# Side-chain swaps in a minibinder against a Synchytrium ferroxidase

A tryptophan on one of the target's strands marks this binding site, which extends across neighbouring strands and a loop to a helix near the N-terminus. The target is a ferroxidase from Synchytrium, possibly a single domain of it, and the binder has 70 residues in three helices. All structures and binding outcomes here come from computational prediction, and none is measured.

Target sequence: MTARNAIWIAFSRALRALPRMNERPQRALALPLHPPLLQTSVVNCRSTIRTFSTDNKEDRHYHRVSDEYLDKLVEYFEAVGDETETKGYDIVYSDGVMTLKLGSAGTYVINKQPPNRQIWLSSPKSGPARFEYSDAKKLWLHVRTGQVLNEILDREIQELMKRDIQTPL

Starting binder: MKEEIKELVKKMSELIKLIEKSEGEEAKELLKKLWDKIFEAQEKVFELNPDYAGIFQEIFIAVQEEYSRL

Co-folded model of the target and the binder:
């Protein structure tokens, strides 16, 4: 159950990172990391489940359009990083999660959320938001307001960095 | 505000325990509920201090991995 252990471990880390509202676990935190067991063999219930491959067509499309989008964003912000001398600028992309640090201006996190076929944004300026892909418009649109993700990023980051920002569509 | 965060964290803990005891579609539904609670908790923490915008990011990743496995 290493994957479910990872959820619990991540939860515990988040609690420790919160401001000192309620915790000083002075207890032994020994072994918060367990050696991963055979994760590939985890949760194989051996139940006779028949799966049709056509059920994955929408998931493949979601992964294609979301991966393409994040790859382009990462490439763009890497190029911005090559031009900028903003202290604390950093960009990391791993496992469908893009983390863009703008030094003292804050941190943007943009990640895939495959179960809902969404992209989630955590903005230091406008807070959390959820986006869905519009095939008709070829855009990621805010699920409640219809705002375009690129336009939000362009506007906010241009203001924070005080330079032209035009993320690729 | 602090009490709202504590309540959300408590609910997340309860969901994680339920997920440990669940399988298949039940586990998937509980994971979706956990994601919603994580998002809600992130909103409240962000209102308190924007520097904590990504504090729950590792949980998002771990939940995503477990959901994909099921």
């Amino acid at each position: 159950m290493t994957a479910r252990n990872a959820i619990w471990i991540a939860f515990s880390r988040a609690l420790r990172a919160l401001p000192r509202m309620n915790e000083r676990p002075q207890r032994a935190l020994a072994l918060p990391l367990h050696p991963p067991l055979l994760q590939t063999s985890v949760v194989n219930c051996r139940s006779t489940i028949r799966t049709f491959s056509t059920d994955n067509k929408e998931d493949r499309h979601y992964h294609r359009v979301s991966d393409e989008y994040l790859d382009k964003l990462v490439e763009y912000f890497e190029a911005v990083g090559d031009e900028t001398e903003t202290k604390g600028y950093d960009i990391v992309y791993s496992d469908g999660v893009m983390t863009l640090k703008l030094g003292s201006a804050g941190t943007y996190v943009i990640n895939k959320q495959p179960p809902n076929r969404q992209i989630w944004l955590s903005s230091p300026k406008s807070g959390p938001a959820r986006f869905e892909y519009s095939d008709a418009k070829k855009l990621w649109l805010h699920v409640r307001t219809g705002q375009v993700l690129n336009e939000i990023l362009d506007r906010e980051i241009q203001e924070l960095m005080k330079r032209d920002i035009q993320t690729p569509l | 505000m602090k009490e709202e965060i504590k309540e959300l964290v408590k609910k997340m803990s309860e969901l994680i325990k339920l997920i440990e005891k669940s399988e298949g579609e039940e586990a998937k539904e509980l994971l979706k509920k956990l994601w919603d609670k994580i998002f809600e908790a992130q909103e409240k923490v962000f209102e308190l201090n924007p520097d904590y915008a990504g504090i729950f990011q590792e949980i998002f990743i771990a939940v995503q991995e477990e959901y994909s496995r099921l």

Each candidate carries swaps chosen by a script and is compared with the parent sequence, the best design up to that point. Swap positions always refer to the binder.

## 1. Positions 16 and 39

Swapping I to S at position 16 and F to I at position 39 is predicted to weaken binding. In the parent, binder I16 rests against target I7, W8 and F11, while binder F39 lies against target W120, P128, A129 and R130. The candidate cannot be placed reliably on the target. Both swaps remove nonpolar bulk, and either could be responsible.

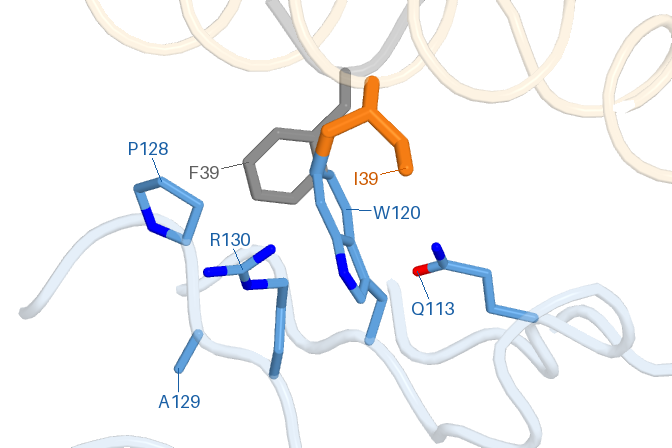
F to I at position 39 near target W120, P128 and R130, with the old side chain gray, the new one orange and target residues blue. Dashes in these pictures mark polar contacts in a single prediction; a bond that most other predictions lack is treated as absent in the text.

## 2. Positions 36 and 42

With D to N at position 36 and Q to E at position 42, predicted binding goes up. Both lie in the second helix. Position 36 grazes target R130 before the swap, and both W120 and R130 afterward. Position 42 trades a hydrogen bond to target S122 for packing against P128, and binder M1 and F56 gain contacts with target N22 and L18, respectively. These modest changes do not single out a cause. Both swaps enter the parent sequence.

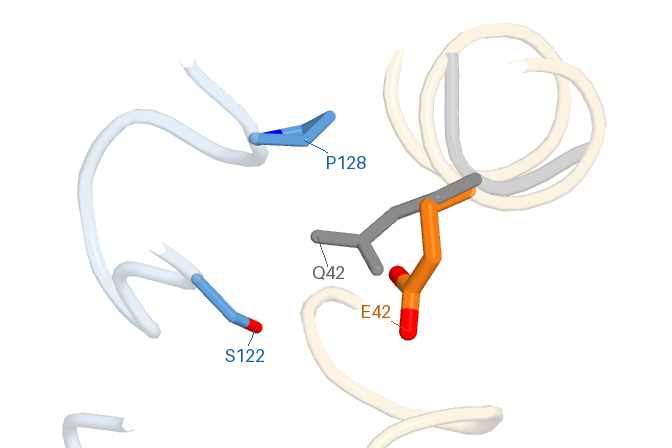
Q to E at position 42 beside target S122 and P128, with the old binder overlaid on the new pose.

## 3. Positions 43 and 46

What E to S at position 43 and F to M at position 46 produce is weaker predicted binding. Binder E43 had met target P128, and binder F46 had covered S126 and G127 in the same loop. Neither replacement keeps a steady contact. The binder shifts, and its F39 loses target P128 and R130. A short serine and a flexible methionine probably cover this loop less well, though their effects cannot be separated.

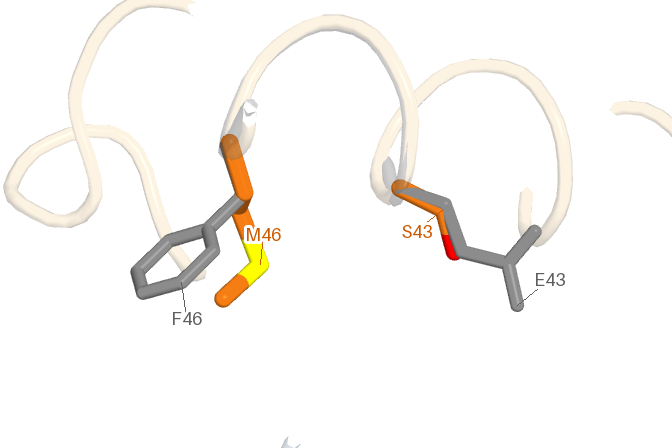
F to M at position 46 and E to S at position 43, with the old binder overlaid on the new pose and no target residue near enough to draw.

## 4. Positions 47 and 57

The expected effect on affinity of E to Y at position 47 and Q to L at position 57 is detrimental. Position 47 has no lasting target contact in either form. Binder Q57, in the third helix, hydrogen-bonds to target S122 and the backbone of T107. Leucine cannot make those bonds and instead leans on target V109 in a shifted pose. The lost bonds are the likelier cause, although neither swap is tested alone.

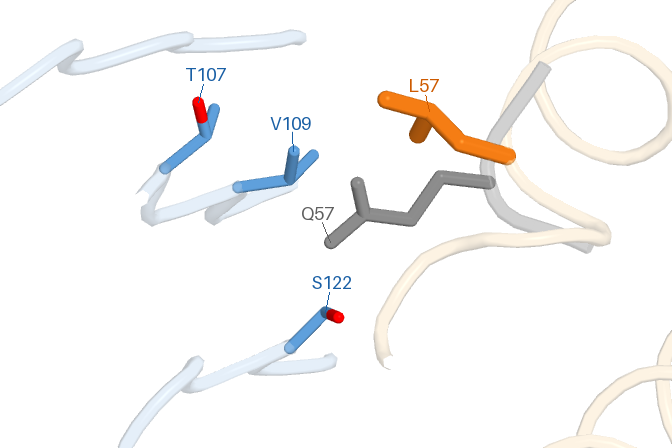
Q to L at position 57 with target T107, V109 and S122.

## 5. Positions 43 and 59

The sequence containing E to K at position 43 and I to P at position 59 is predicted to bind far more loosely. The lysine only brushes target P128 and brings positive charge toward a region containing R130. Position 59 moves from target A10 and F11 to A10 and A14 as the pose changes. Proline lacks the backbone NH that a helix needs, so distortion of the third helix may contribute.

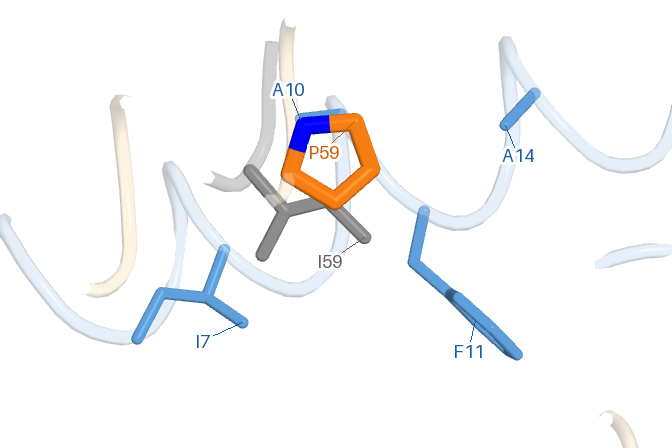
I to P at position 59 with target I7, A10, F11 and A14.

## 6. Positions 39 and 66

Against the parent sequence, the candidate with F to L at position 39 and E to P at position 66 is computed to bind far more weakly. No dependable pose emerges. Leucine replaces the ring that sat against target W120, and proline removes a glutamate that touched target A3, R4 and I7 and formed a salt bridge with R4. Lost aromatic packing and a disturbed helix are both plausible causes.

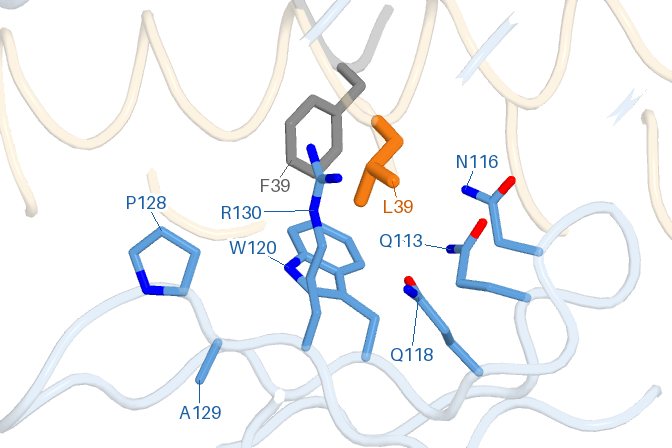
F to L at position 39 among target residues including W120, P128 and R130.

## 7. Positions 16 and 63

Swapping I to Y at position 16 and V to F at position 63 is predicted to destabilize the complex. In the first helix, the tyrosine keeps target I7 and W8 but exchanges F11 for R4. The phenylalanine adds target F11 to the valine's contact with I7. The binder moves, and its I19 loses a backbone hydrogen bond to target R4. The added rings may crowd this part of the target helix.

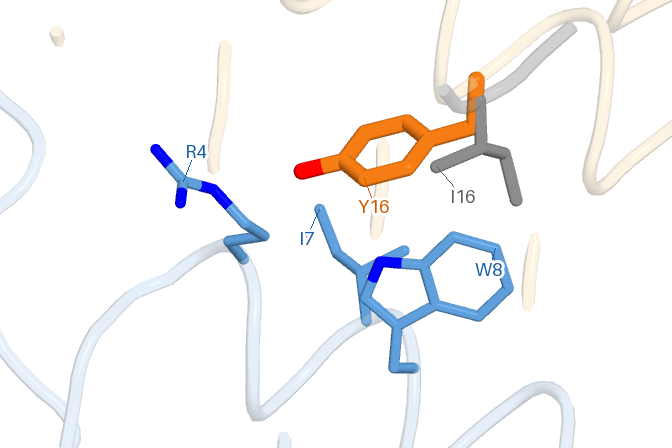
I to Y at position 16 near target R4, I7 and W8, with the old binder overlaid on the new pose.

## 8. Positions 31 and 59

With L to W at position 31 and I to L at position 59, predicted binding goes down. The tryptophan presses on target I7, which the original leucine only skimmed. Position 59 also reaches I7 while keeping target A10 and F11. However, the pose shifts and binder I19 loses both its packing and its hydrogen bond with target R4. Extra bulk around I7 may again displace useful contacts.

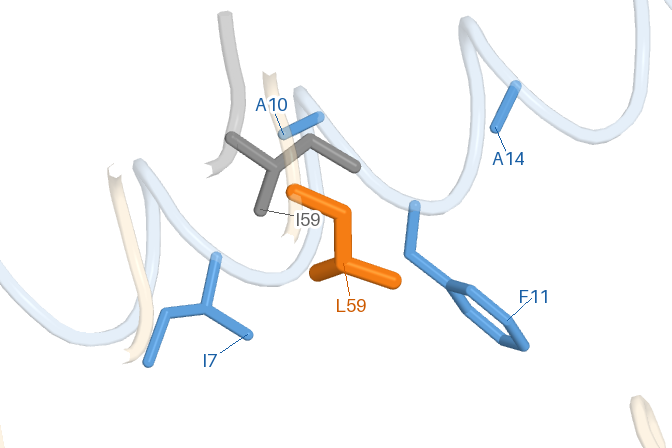
I to L at position 59 with target I7, A10, F11 and A14.

## 9. Positions 20 and 66

E to A at position 20 and E to Y at position 66 leave predicted binding about the same. Position 20, formerly in faint contact with target R4 and W8, now bonds to R4 through its backbone, while binder I19 loses such a bond in the altered pose. The tyrosine keeps target A3, R4 and I7 and replaces the salt bridge with a hydrogen bond. These exchanges may offset one another, and the parent sequence stays.

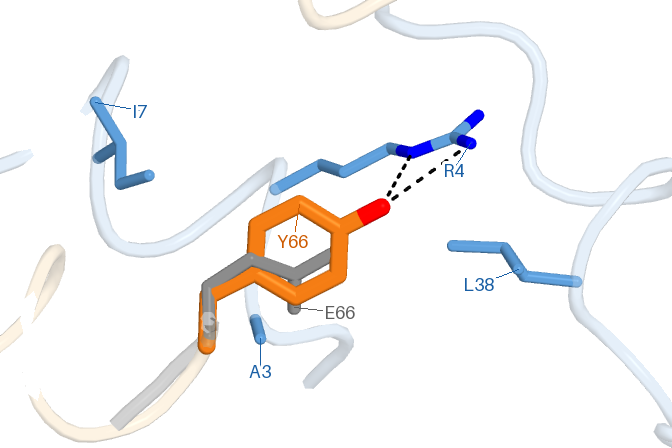
E to Y at position 66 near target A3, R4 and I7, with the old binder overlaid on the new pose.

## 10. Position 43

The expected effect on affinity of E to D at position 43 is unfavorable. Aspartate retains target P128 and adds salt bridges to R130 and R144, but the binder shifts and its M1 leaves target N22. The new local contacts do not explain the decline. Drawing a shorter acid toward the arginines may compromise the overall fit.

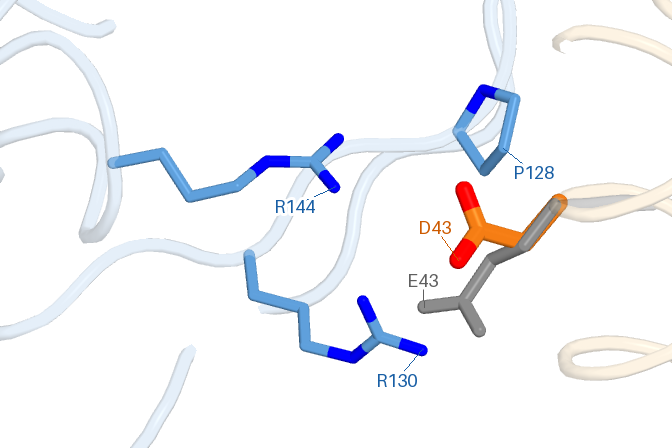
E to D at position 43 with target P128, R130 and R144, the old binder overlaid on the new pose.

## 11. Position 64

The sequence containing Q to D at position 64 is predicted to bind more loosely. Both side chains touch target V97, but binder M1 and F56 lose target N22 and L18, respectively. Aspartate puts a charge against a nonpolar strand residue and is less favorable in helices than glutamine, either of which could matter.

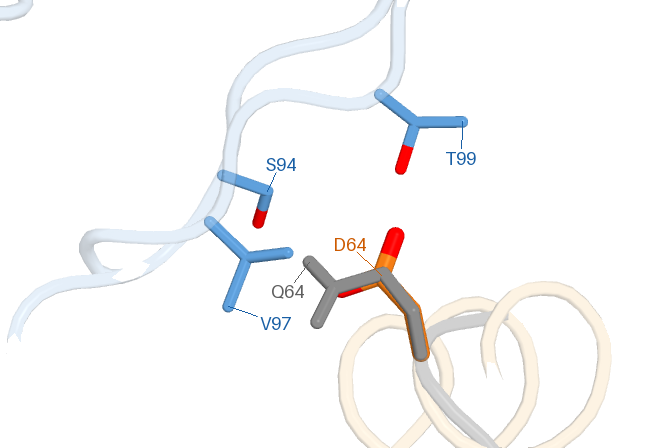
Q to D at position 64 with target S94, V97 and T99, the old binder overlaid on the new pose.

## 12. Position 50

Relative to the parent sequence, P to A at position 50 gives weaker computed binding. The proline, in the loop between the second and third helices, makes only glancing contact with target P124, and alanine has no steady contact. So small a change explains little. Proline's rigidity may help hold the binder loop in shape.

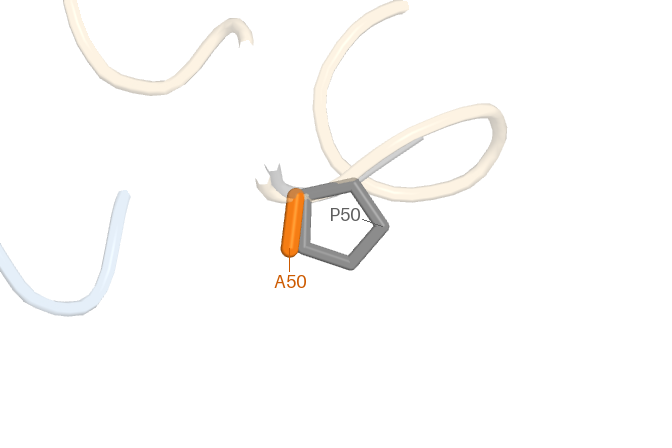
P to A at position 50, with the old binder overlaid on the new pose and no target residue within drawing range.

## 13. Position 46

Swapping F to Y at position 46 is predicted to stabilize the complex. Tyrosine keeps the packing on target S126 and G127, extends it to P128 and hydrogen-bonds to the S126 backbone. Binder N36, V45 and I61 also gain target W120, L18 and T99, respectively. A ring bearing a hydroxyl appears well suited to the exposed backbone of this loop. The swap is carried forward.

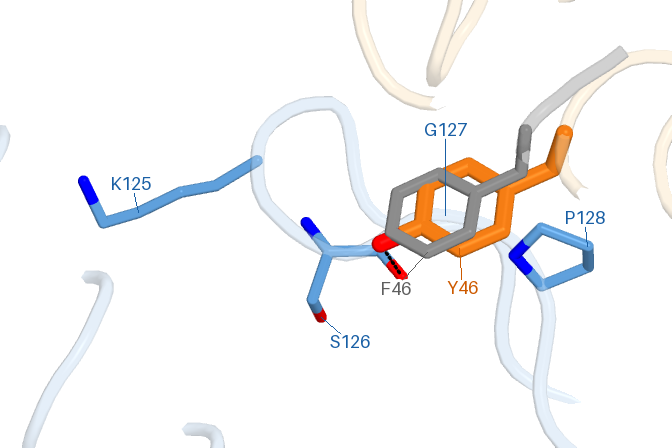
F to Y at position 46 along target K125, S126, G127 and P128.

## 14. Positions 39 and 49

With F to Q at position 39 and N to M at position 49, predicted binding falls sharply. Glutamine only grazes target W120, giving up the ring's packing from P128 to R130. Loop position 49 remains marginal, brushing target L18 instead of M21. The binder moves, and its W35 loses target V109 and N111. Removal of the ring is the likelier cause, although it is never tested alone.

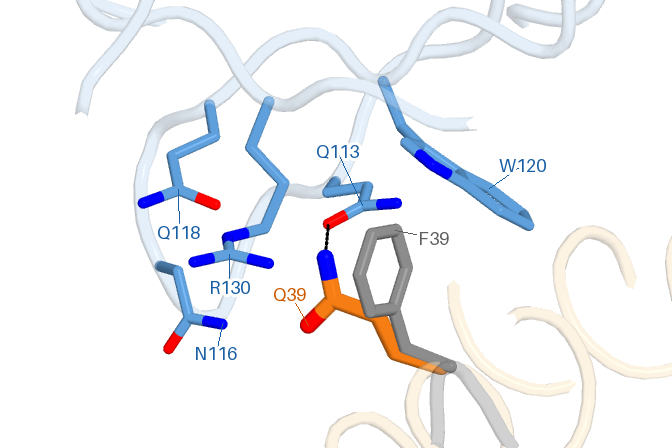
F to Q at position 39 near target Q113, W120 and R130, with the old binder overlaid on the new pose.

## 15. Position 70

What L to F at position 70 produces is essentially unaltered predicted binding. The terminal leucine scarcely reaches target R4, and phenylalanine finds no lasting partner. Binder V45 and I55 lose target L18, and binder S68 loses a hydrogen bond to target S94, with no evident cost. This position seems peripheral, and the parent sequence is kept.

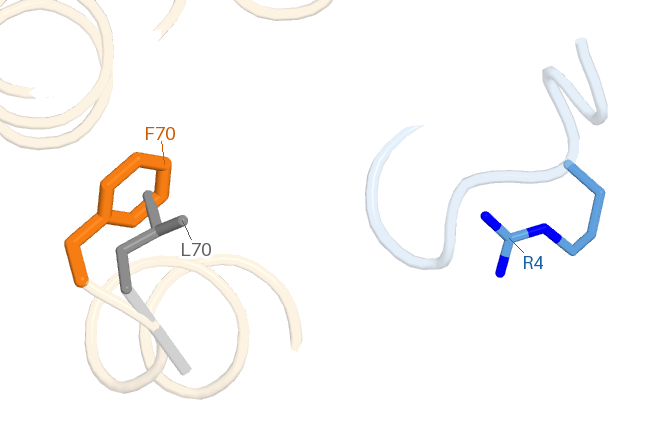
L to F at position 70 near target R4.

## 16. Position 16

The expected effect on affinity of I to M at position 16 is beneficial. Methionine touches the same target residues as isoleucine, I7, W8 and F11, and binder S68 gains a hydrogen bond to target D95. The unchanged local partners leave the cause uncertain. A flexible, unbranched side chain may settle between the aromatic rings more easily. The swap joins the parent sequence.

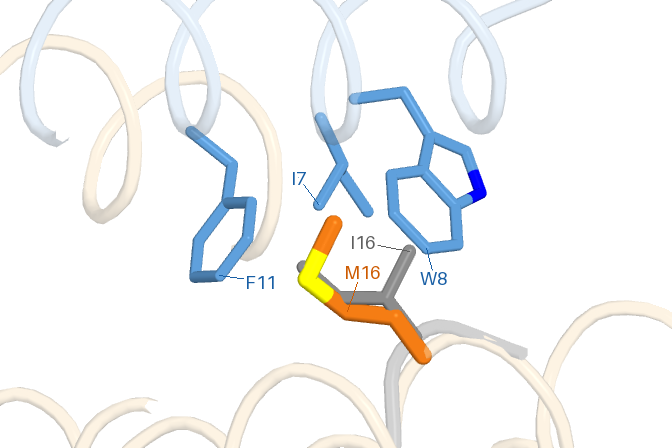
I to M at position 16 against target I7, W8 and F11.

## 17. Positions 20 and 52

The sequence containing E to D at position 20 and Y to I at position 52 is predicted to bind more tightly. In the current parent, binder E20 packs against and hydrogen-bonds to target W8, and aspartate does the same. Loop position 52 stays on target M21, while binder Q64 loses a hydrogen bond to the backbone of target V97. The contacts do not account for the gain or assign it to either swap. Both are retained.

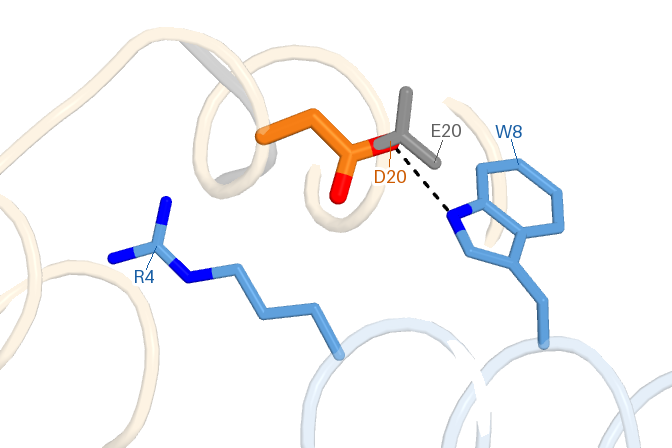
E to D at position 20 with target R4 and W8.

## 18. Positions 40 and 42

Compared with the parent sequence, the candidate with E to R at position 40 and E to D at position 42 is computed to bind far more weakly. Position 40, previously in light contact with target R130, now places a like charge beside it. In this parent, binder E42 hydrogen-bonds to target S122 and packs on P128, but the shorter aspartate hardly reaches either. Repulsion and lost reach may both contribute.

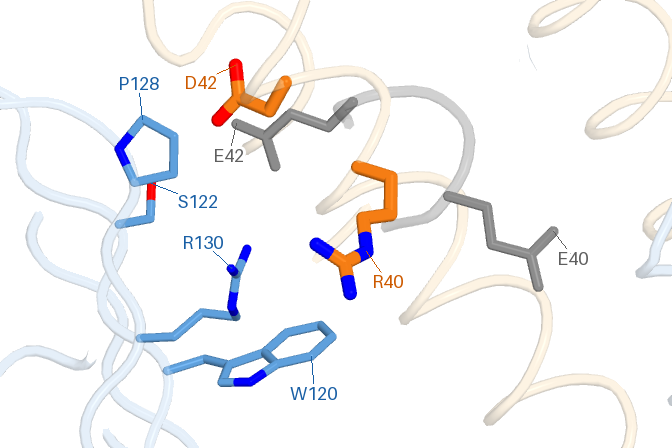
E to D at position 42 and E to R at position 40 with target W120, S122, P128 and R130.

## The best design and what the target favors

The best design is candidate 17, which has a confidently modelled interface and is predicted to bind far better than the start. It carries I to M at position 16, E to D at 20, D to N at 36, Q to E at 42, F to Y at 46 and Y to I at 52.

Final binder: MKEEIKELVKKMSELMKLIDKSEGEEAKELLKKLWNKIFEAEEKVYELNPDIAGIFQEIFIAVQEEYSRL

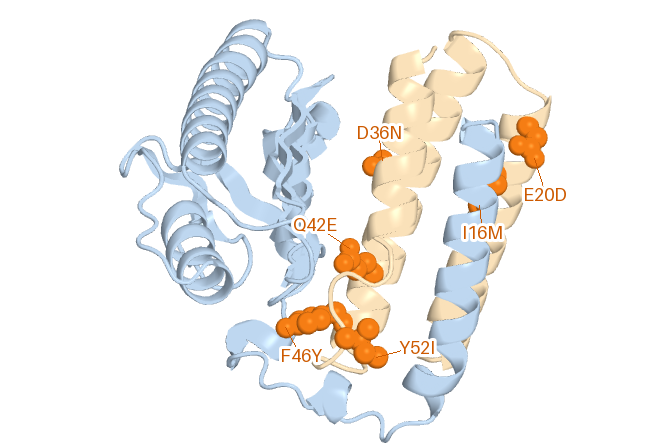
The final complex, with the target pale blue, the binder pale orange and the side chains that differ from the start as orange spheres.

On the target's strands and adjoining loop, the predictions favor aromatic side chains supported by polar ones. Binder W35 and F39 pack against target W120, and every candidate lacking F39 fares worse, though always with a second swap. Tyrosine at position 46 both covers the loop and bonds to its backbone. Glutamate's length appears useful at positions 42 and 43, and glutamine is preferred over the alternatives tried at 57, which bonds to target T107 and S122, and at 64, beside target V97.

Along the target helix, the predictions favor moderately sized nonpolar side chains: methionine at position 16, isoleucine at 59 and valine at 63, around target I7, W8 and F11. Binder D20 bonds to target W8, and binder E66 pairs with target R4, although a candidate with tyrosine at 66 scores no worse. Proline is favored at loop position 50.

The predictions argue against proline in the third helix, added rings crowding target I7, positive charge near target R130, and shortening the acids at positions 42 and 43, even where that creates new salt bridges.